Mutating a minibinder against a haloacid dehalogenase-like hydrolase

The binder covers a patch of loops, short helical stretches and a little strand on a haloacid dehalogenase-like hydrolase, where the target's N-terminal segment lies beside its C-terminal region. The patch is rich in proline and alanine, with a few charged residues among them. All structures and binding outcomes here come from computation, not experiment.

The target sequence is: MQALAAMPASVAAAVRIVLTDIDDTLTTDGRLPADAYAALERLDAAGIQVVPITGRPAGWCDHIARMWPVRAVVGENGAFYYAYDRAARRMKAHYWADAQARAASRARLDAIRDRVLREVPGAAVASDQDYRVADLAIDFCEDVPALPDAAVSRIVDIFQEAGAQAKVSSIHVNGWFGDYDKLTMTRTLFERELGLDIDQALPHCLFIGDSPNDEPMFAFFPVSVGVANIQALLHRLAHRPAYVAERHGGGGFVEMAERLLKARADTPQS

The starting 77-residue minibinder is: GAEEMARFLRRVARGEATEEDIRRVRDEEIDRWPEWYAYFAEEAQSSSDPDGEPARLLRAFLRYRRAALRLSERERQ

Computed backbone of the complex, before any changes:
């Protein structure tokens, strides 16, 4: 793992697609800073496509796909992607599971929710749950007082005992049914919307994230960046990002964007 | 050095690298993977021939990297 400033200009200049988590990567302390949003606009203006990849709900992802300067968004940890075609005025949506399967999973997740609320004092359903189409988010420190690690582990156990997948972010435990993850849906997005084999596109891809739940993405992408938040969590990672930013959250995203933009200015395309 | 890594990657490209070869090179070089990626990526770009050896070595590096990561995952289980 090297400092972001040490990323060679040749590596940075080859990037055409930025894949980014949202919480604590684009955002800082739960808010999207103006500088991070401006960095999204600057990347777009330079022809660098941005794809947020998030555990956040479909309702948020609809807004992001329409209004942010992004190519597409992968939501609810890979349950779907949205890509808004401005020329056609059409949302292109693709779901891992069809509507009937999602409804069946919802019933099973409702049972898990009831068990978590009964057995884990202080846990709550995330306030964004009504905007979700596939998963259940259990809040352990966004809108509720932070729960101890043992309580978070108990929430994960309850999901797993019911046969669901569970992932711990900085603020929620997200649980779902289905053999998918962020990388699965990212690969599907590349094939269907970009016409790319992601394995062949790796030299043009950069992933940026913040936490151990991004580890499969750090492992998959040879050009990967952790925002400064990752420093305190390195002991929980088997696969570290290739580079680390000096600033936290959205500040780290801005550093990454500035590195890419500088390399393109110093290495004009012919 | 770079010639030793290239020799190994030619073996990877030909399907001749064993699982033990991959483990050994991972253990010796994992901390330098960003530097090795940068080296082979620059060589491939400078060549501009997608069928030339620099491009094949970059693809072999990425294949080796993935195999090494799968091996690490199995060793943790």
């Amino acid at each position: 793992m090297q400092a972001l400033a040490a990323m060679p200009a040749s590596v940075a200049a080859a990037v055409r697609i930025v894949l980014t988590d949202i919480d604590d990567t684009l955002t800082t302390d739960g808010r999207l800073p103006a500088d991070a949003y401006a960095a999204l606009e600057r990347l777009d203006a330079a022809g660098i496509q941005v794809v947020p990849i998030t555990g956040r709900p479909a309702g948020w992802c609809d807004h992001i796909a329409r209004m942010w300067p992004v190519r597409a968004v992968v939501g609810e940890n890979g349950a779907f992607y949205y890509a808004y075609d401005r020329a056609a005025r059409r949302m292109k949506a693709h779901y891992w599971a069809d509507a009937q399967a999602r409804a069946a999973s919802r019933a099973r997740l409702d049972a898990i929710r009831d068990r978590v609320l009964r057995e884990v004092p202080g846990a709550a359903v995330a306030s964004d749950q009504d905007y979700r189409v596939a998963d259940l988010a259990i809040d352990f420190c966004e809108d509720v007082p932070a729960l101890p690690d043992a309580a978070v582990s108990r929430i994960v156990d309850i999901f797993q005992e019911a046969g669901a997948q569970a992932k711990v972010s900085s603020i929620h435990v997200n649980g779902w049914f289905g053999d998918y993850d962020k990388l699965t849906m990212t690969r599907t997005l590349f094939e269907r919307e970009l016409g790319l084999d992601i394995d062949q596109a790796l030299p043009h891809c950069l992933f940026i994230g913040d936490s151990p739940n991004d580890e499969p993405m750090f492992a998959f992408f040879p050009v990967s960046v952790g925002v400064a938040n990752i420093q305190a969590l390195l002991h929980r990672l088997a696969h570290r990002p290739a580079y680390v930013a000096e600033r936290h959250g959205g500040g780290g995203f801005v550093e990454m964007a500035e590195r890419l933009l500088k390399a393109r200015a110093d290495t004009p395309q012919s | 050095g770079a010639e030793e890594m290239a020799r190994f990657l030619r073996r990877v490209a030909r399907g001749e690298a064993t699982e033990e070869d991959i483990r050994r090179v991972r253990d010796e070089e994992i901390d330098r993977w960003p530097e090795w990626y940068a080296y082979f990526a620059e060589e491939a770009q400078s060549s501009s021939d997608p069928d030339g050896e620099p491009a094949r070595l970059l693809r072999a590096f990425l294949r080796y990297r993935r195999a090494a990561l799968r091996l690490s995952e199995r060793e943790r289980q």

The binder meets this surface with its third and fourth helices. Each variant adds one mutation to the running best, initially the starting design, and is compared with it.

R66H replaces a helix 4 arginine that forms a salt bridge with target D199 and lies near the like charge of target R187. This variant is predicted to be a far weaker binder than the running best. No reliable bound pose emerges, possibly because a short, mostly neutral histidine cannot maintain the salt bridge.

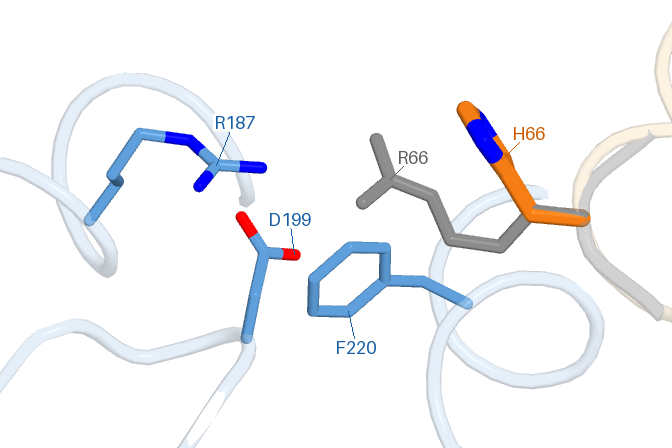
R66H laid onto the earlier pose, with the old side chain gray, the new one orange, and target R187, D199 and F220 blue. Throughout, dashed lines are the polar contacts of just the one model drawn; some don't hold up in repeat predictions, and the text doesn't count them.

Y37W enlarges a helix 3 tyrosine that rests against target V11, P222 and V223. It yields a much looser binder in the prediction, with no dependable placement on the target. Tryptophan is still aromatic, so its larger shape may be the problem.

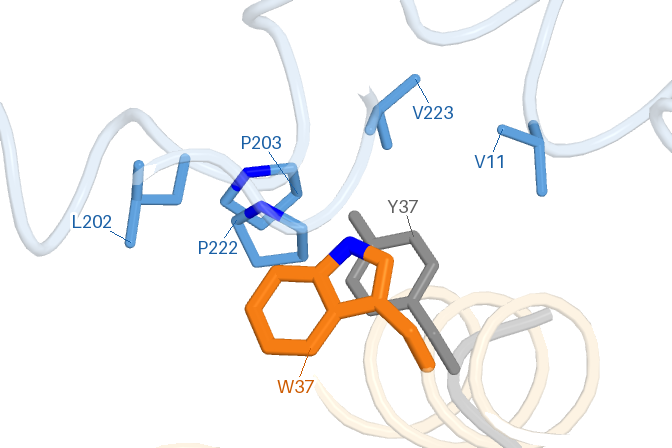
Y37W with target V11, L202, P203, P222 and V223.

R76K changes the arginine at the end of helix 4, which touches target A238. Predicted affinity improves over the running best, and the mutation is carried forward. The lysine has no persistent contact of its own, but binder Q45 and L62 gain packing against target S10 and P203 respectively, while binder L69 loses target H239. A small shift in seating may be responsible, though the contacts do not clearly explain the gain.

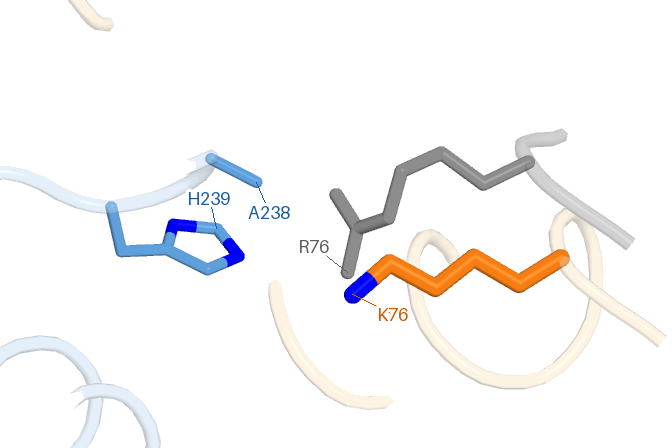
R76K with target A238 and H239.

A38Y puts a large ring in place of a helix 3 alanine that sits against target P8. The variant is computed to bind far more weakly than the running best. Its position on the target is uncertain, and a likely reason is that there is little room here beyond a methyl group.

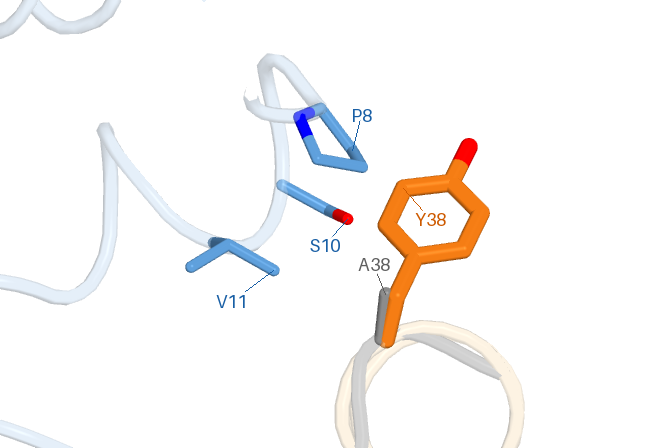
A38Y laid onto the earlier pose, near target P8, S10 and V11.

L62Y alters a helix 4 leucine in contact with target P203 and P222. The expected result is a much looser binder. No convincing complex forms in the model, which suggests that a longer, rigid tyrosine fits these prolines less well than leucine does.

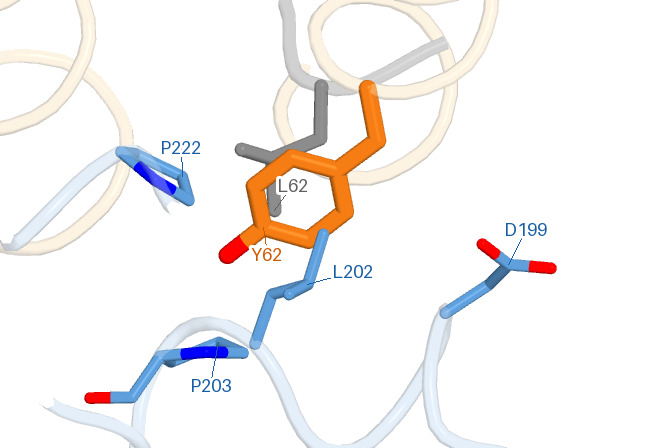
L62Y with target D199, L202, P203 and P222.

Q45R replaces a helix 3 glutamine that leans on target S10 and hydrogen bonds to its backbone. Modelled affinity declines sharply from the running best, and the binding mode is unresolved. Arginine can also donate hydrogen bonds, so its extra length or charge may be what this site rejects.

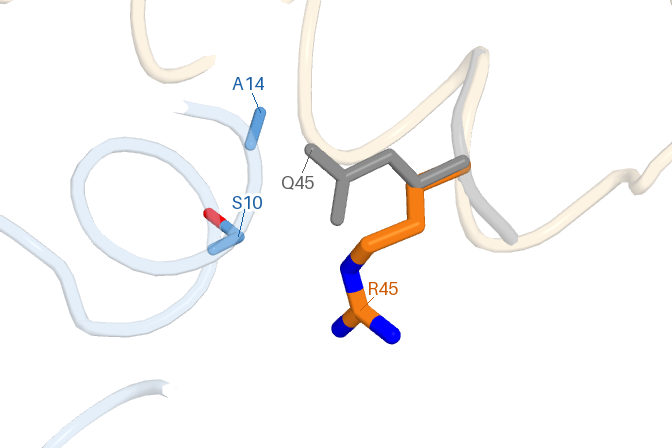
Q45R laid onto the earlier pose, near target S10 and A14.

R65W swaps out a helix 4 arginine that hydrogen bonds to the backbone of target A219 and F220 and lies against P222. This variant is a far weaker binder than the running best in the prediction. Tryptophan keeps only the bond to A219. Binder W33 gains contact with target P222 and binder R66 is no longer close to target R187, but neither seems to compensate for losing arginine's reach across the backbone carbonyls.

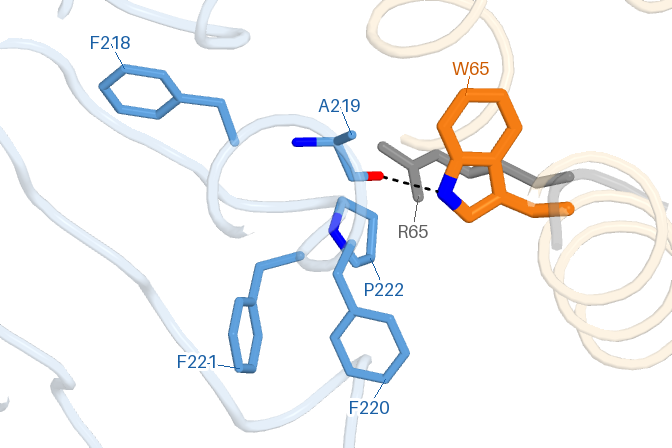
R65W with target residues F218 through P222.

R66K keeps the positive charge of the arginine that packs and pairs with target D199, close to R187. It is predicted to yield a much looser binder, with no trustworthy pose. Together with the histidine result, this suggests that arginine's length or its broad guanidinium group matters beyond charge alone.

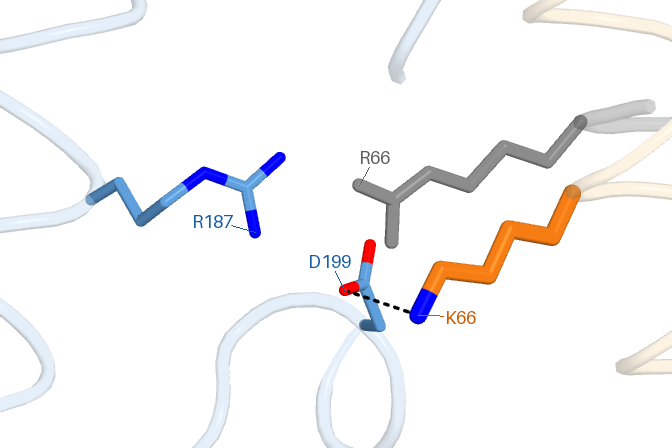
R66K with target R187 and D199.

L58F enlarges a helix 4 leucine that only grazes target P203. Computed affinity falls far below the running best, and the binder cannot be placed with confidence. So slight a contact does not explain the loss, although the ring might disturb the binder's own packing.

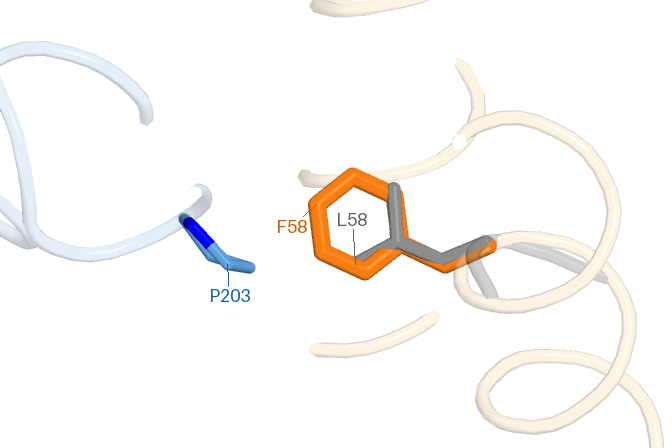
L58F laid onto the earlier pose, near target P203.

E42H changes a helix 3 glutamate that lies against target S10. The variant is expected to be a much weaker binder than the running best. It has no well-defined pose, perhaps because the ring suits the serine less well than a flexible, hydrogen-bond-accepting glutamate.

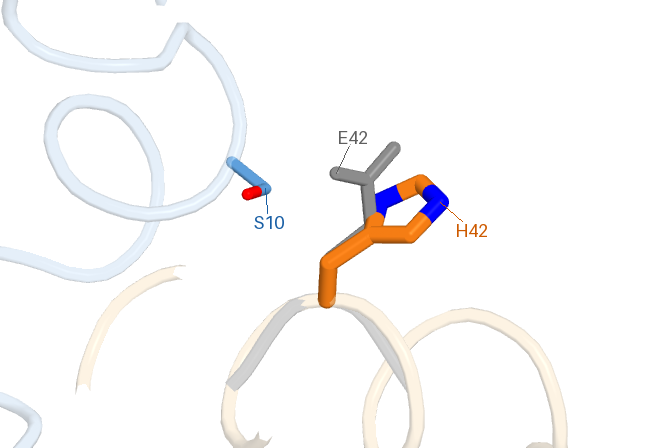
E42H with target S10.

E42T gives that same neighbor of target S10 a short, branched side chain. It yields a far looser binder in the model, again without a reliable pose. Both replacements remove the negative charge and alter the reach, and either could be the cause.

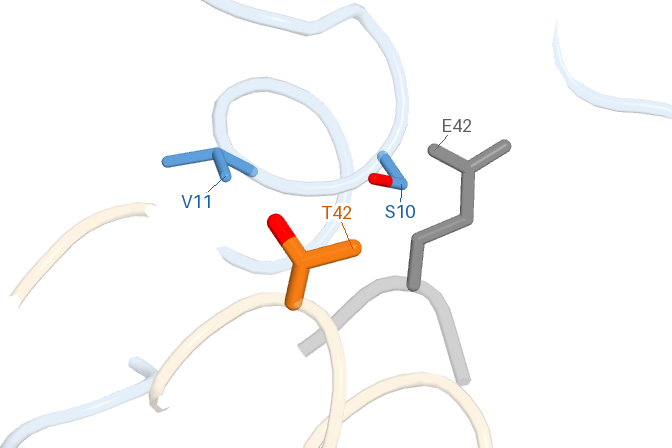
E42T with target S10 and V11.

R65Y puts tyrosine in place of the arginine bonded to the backbone of target A219 and F220. Predicted affinity drops steeply from the running best. The tyrosine instead packs against and hydrogen bonds to target H239, and binder W33 picks up target P222, H239 and A242. Meanwhile binder E35 loses touch with target Q2, and binder Q45 loses its bond to target S10. The new aromatic contacts apparently cannot replace the hold on the backbone.

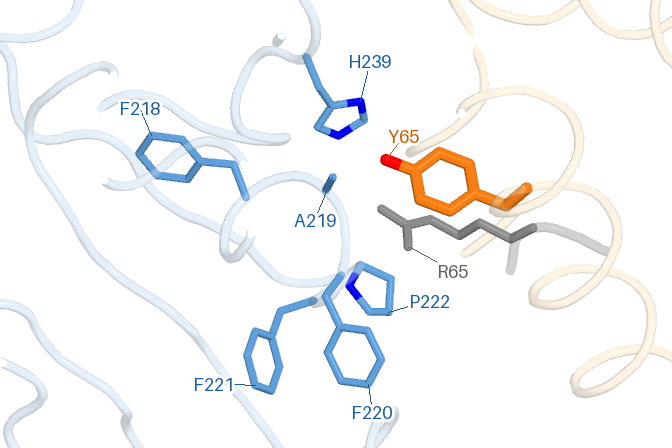
R65Y with target F218 through P222 and H239.

R65E reverses the charge of the same arginine, beside target A219, F220 and P222. This variant is modelled as a far weaker binder, and no credible docking emerges. A carboxylate cannot donate hydrogen bonds to backbone carbonyls, which probably accounts for the loss.

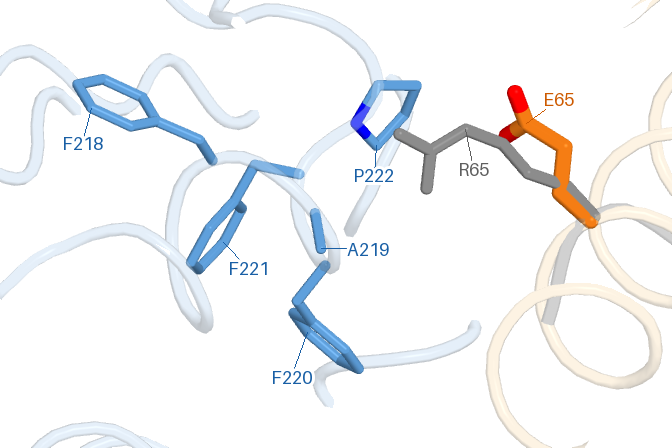
R65E laid onto the earlier pose, near target F218 through P222.

L58I exchanges the leucine that brushes target P203 for its isomer. It yields a binder predicted to be about equivalent to the running best, so leucine stays. Isoleucine makes no lasting target contact, suggesting that the touch on P203 matters little and that similar size is tolerated where phenylalanine is not.

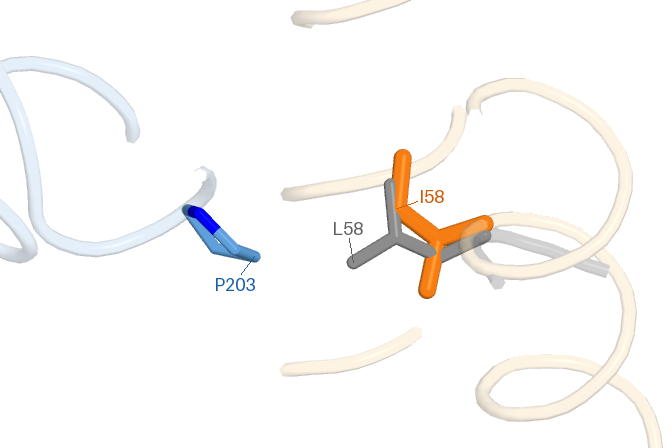
L58I with target P203.

A41F adds a ring at a helix 3 alanine that has no consistent contact with the target. Computed affinity improves over the running best, and A41F is kept alongside R76K. The phenylalanine packs against target S10, V11, A14 and P203, while binder Q45 gives up its contacts with S10. Covering this largely nonpolar patch probably outweighs the lost hydrogen bond.

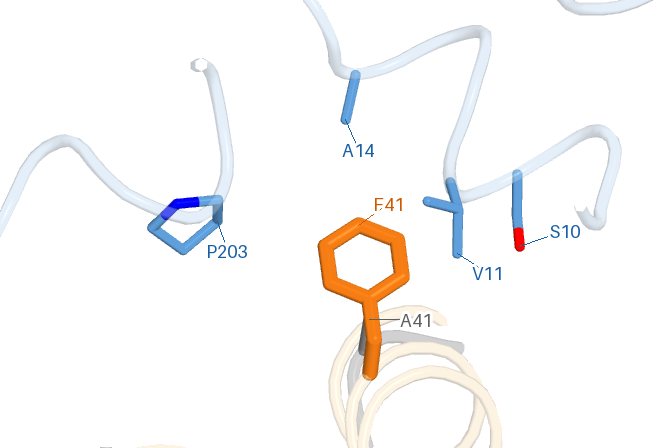
A41F with target S10, V11, A14 and P203.

L69V shortens a helix 4 leucine that, in the running best, touches target A219 and H239. The variant is predicted to be a stronger binder and becomes the running best. Valine keeps both contacts, binder R65 adds a hydrogen bond to the backbone of target F218, binder S72 bonds to target H239, and binder E42 regains its packing on target S10. The smaller side chain may let the helix settle closer.

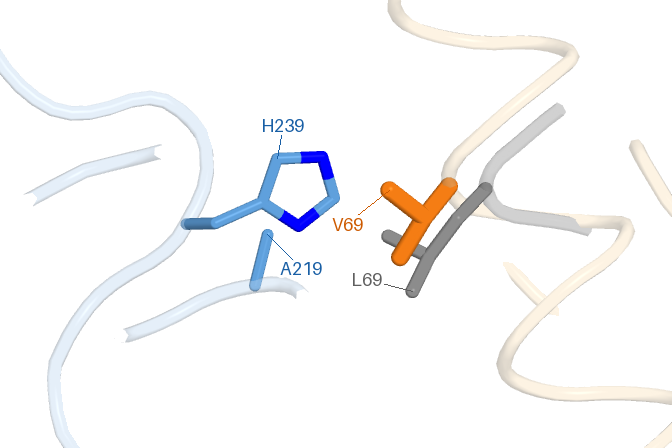
L69V with target A219 and H239.

R65A truncates the arginine that now bonds to the backbone of target F218, A219, F220 and F221 and rests on P222. The prediction is a far looser binder, so arginine stays. Alanine has no stable target contact, and the bond from binder S72 to target H239 also disappears, suggesting that R65 helps position this part of the helix.

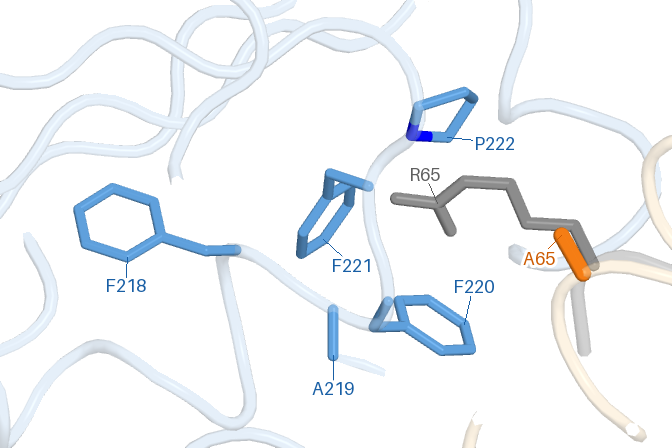
R65A with target F218 through P222.

The best design overall carries A41F, L69V and R76K. It is predicted to bind far better than the start, with a confidently modelled interface. Its sequence is: GAEEMARFLRRVARGEATEEDIRRVRDEEIDRWPEWYAYFFEEAQSSSDPDGEPARLLRAFLRYRRAAVRLSEREKQ

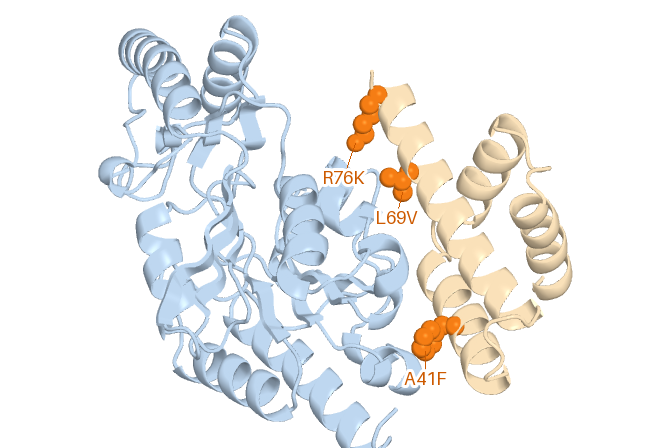
The final complex, with the target pale blue, the binder pale orange, and the side chains changed by A41F, L69V and R76K as orange spheres.

On helix 4, the predictions favor an arginine at binder position 65 to bond with the target backbone from F218 to F221. Aromatic, acidic and small replacements all fare much worse. They also favor leucine at 62 against target P222, and a compact valine at 69 against target A219 and H239, with binder S72 bonding to that histidine. Arginine is preferred at 66, although in the final model it lies against target F220 without the D199 salt bridge, so its role is uncertain. Lysine is favored at 76, where it ends up in a salt bridge with target E215.

On helix 3, the predictions favor tyrosine at 37 against target V11, P222 and V223, alanine at 38 against target P8, phenylalanine at 41 over target V11, A14 and P203, and glutamate at 42, which hydrogen bonds to target S10 in the final model. They argue against larger aromatic side chains at binder positions 37, 38, 58 and 62, and against arginine at 45. Among these variants, added bulk helps predicted binding only at 41, where the original side chain falls short of a mostly nonpolar surface.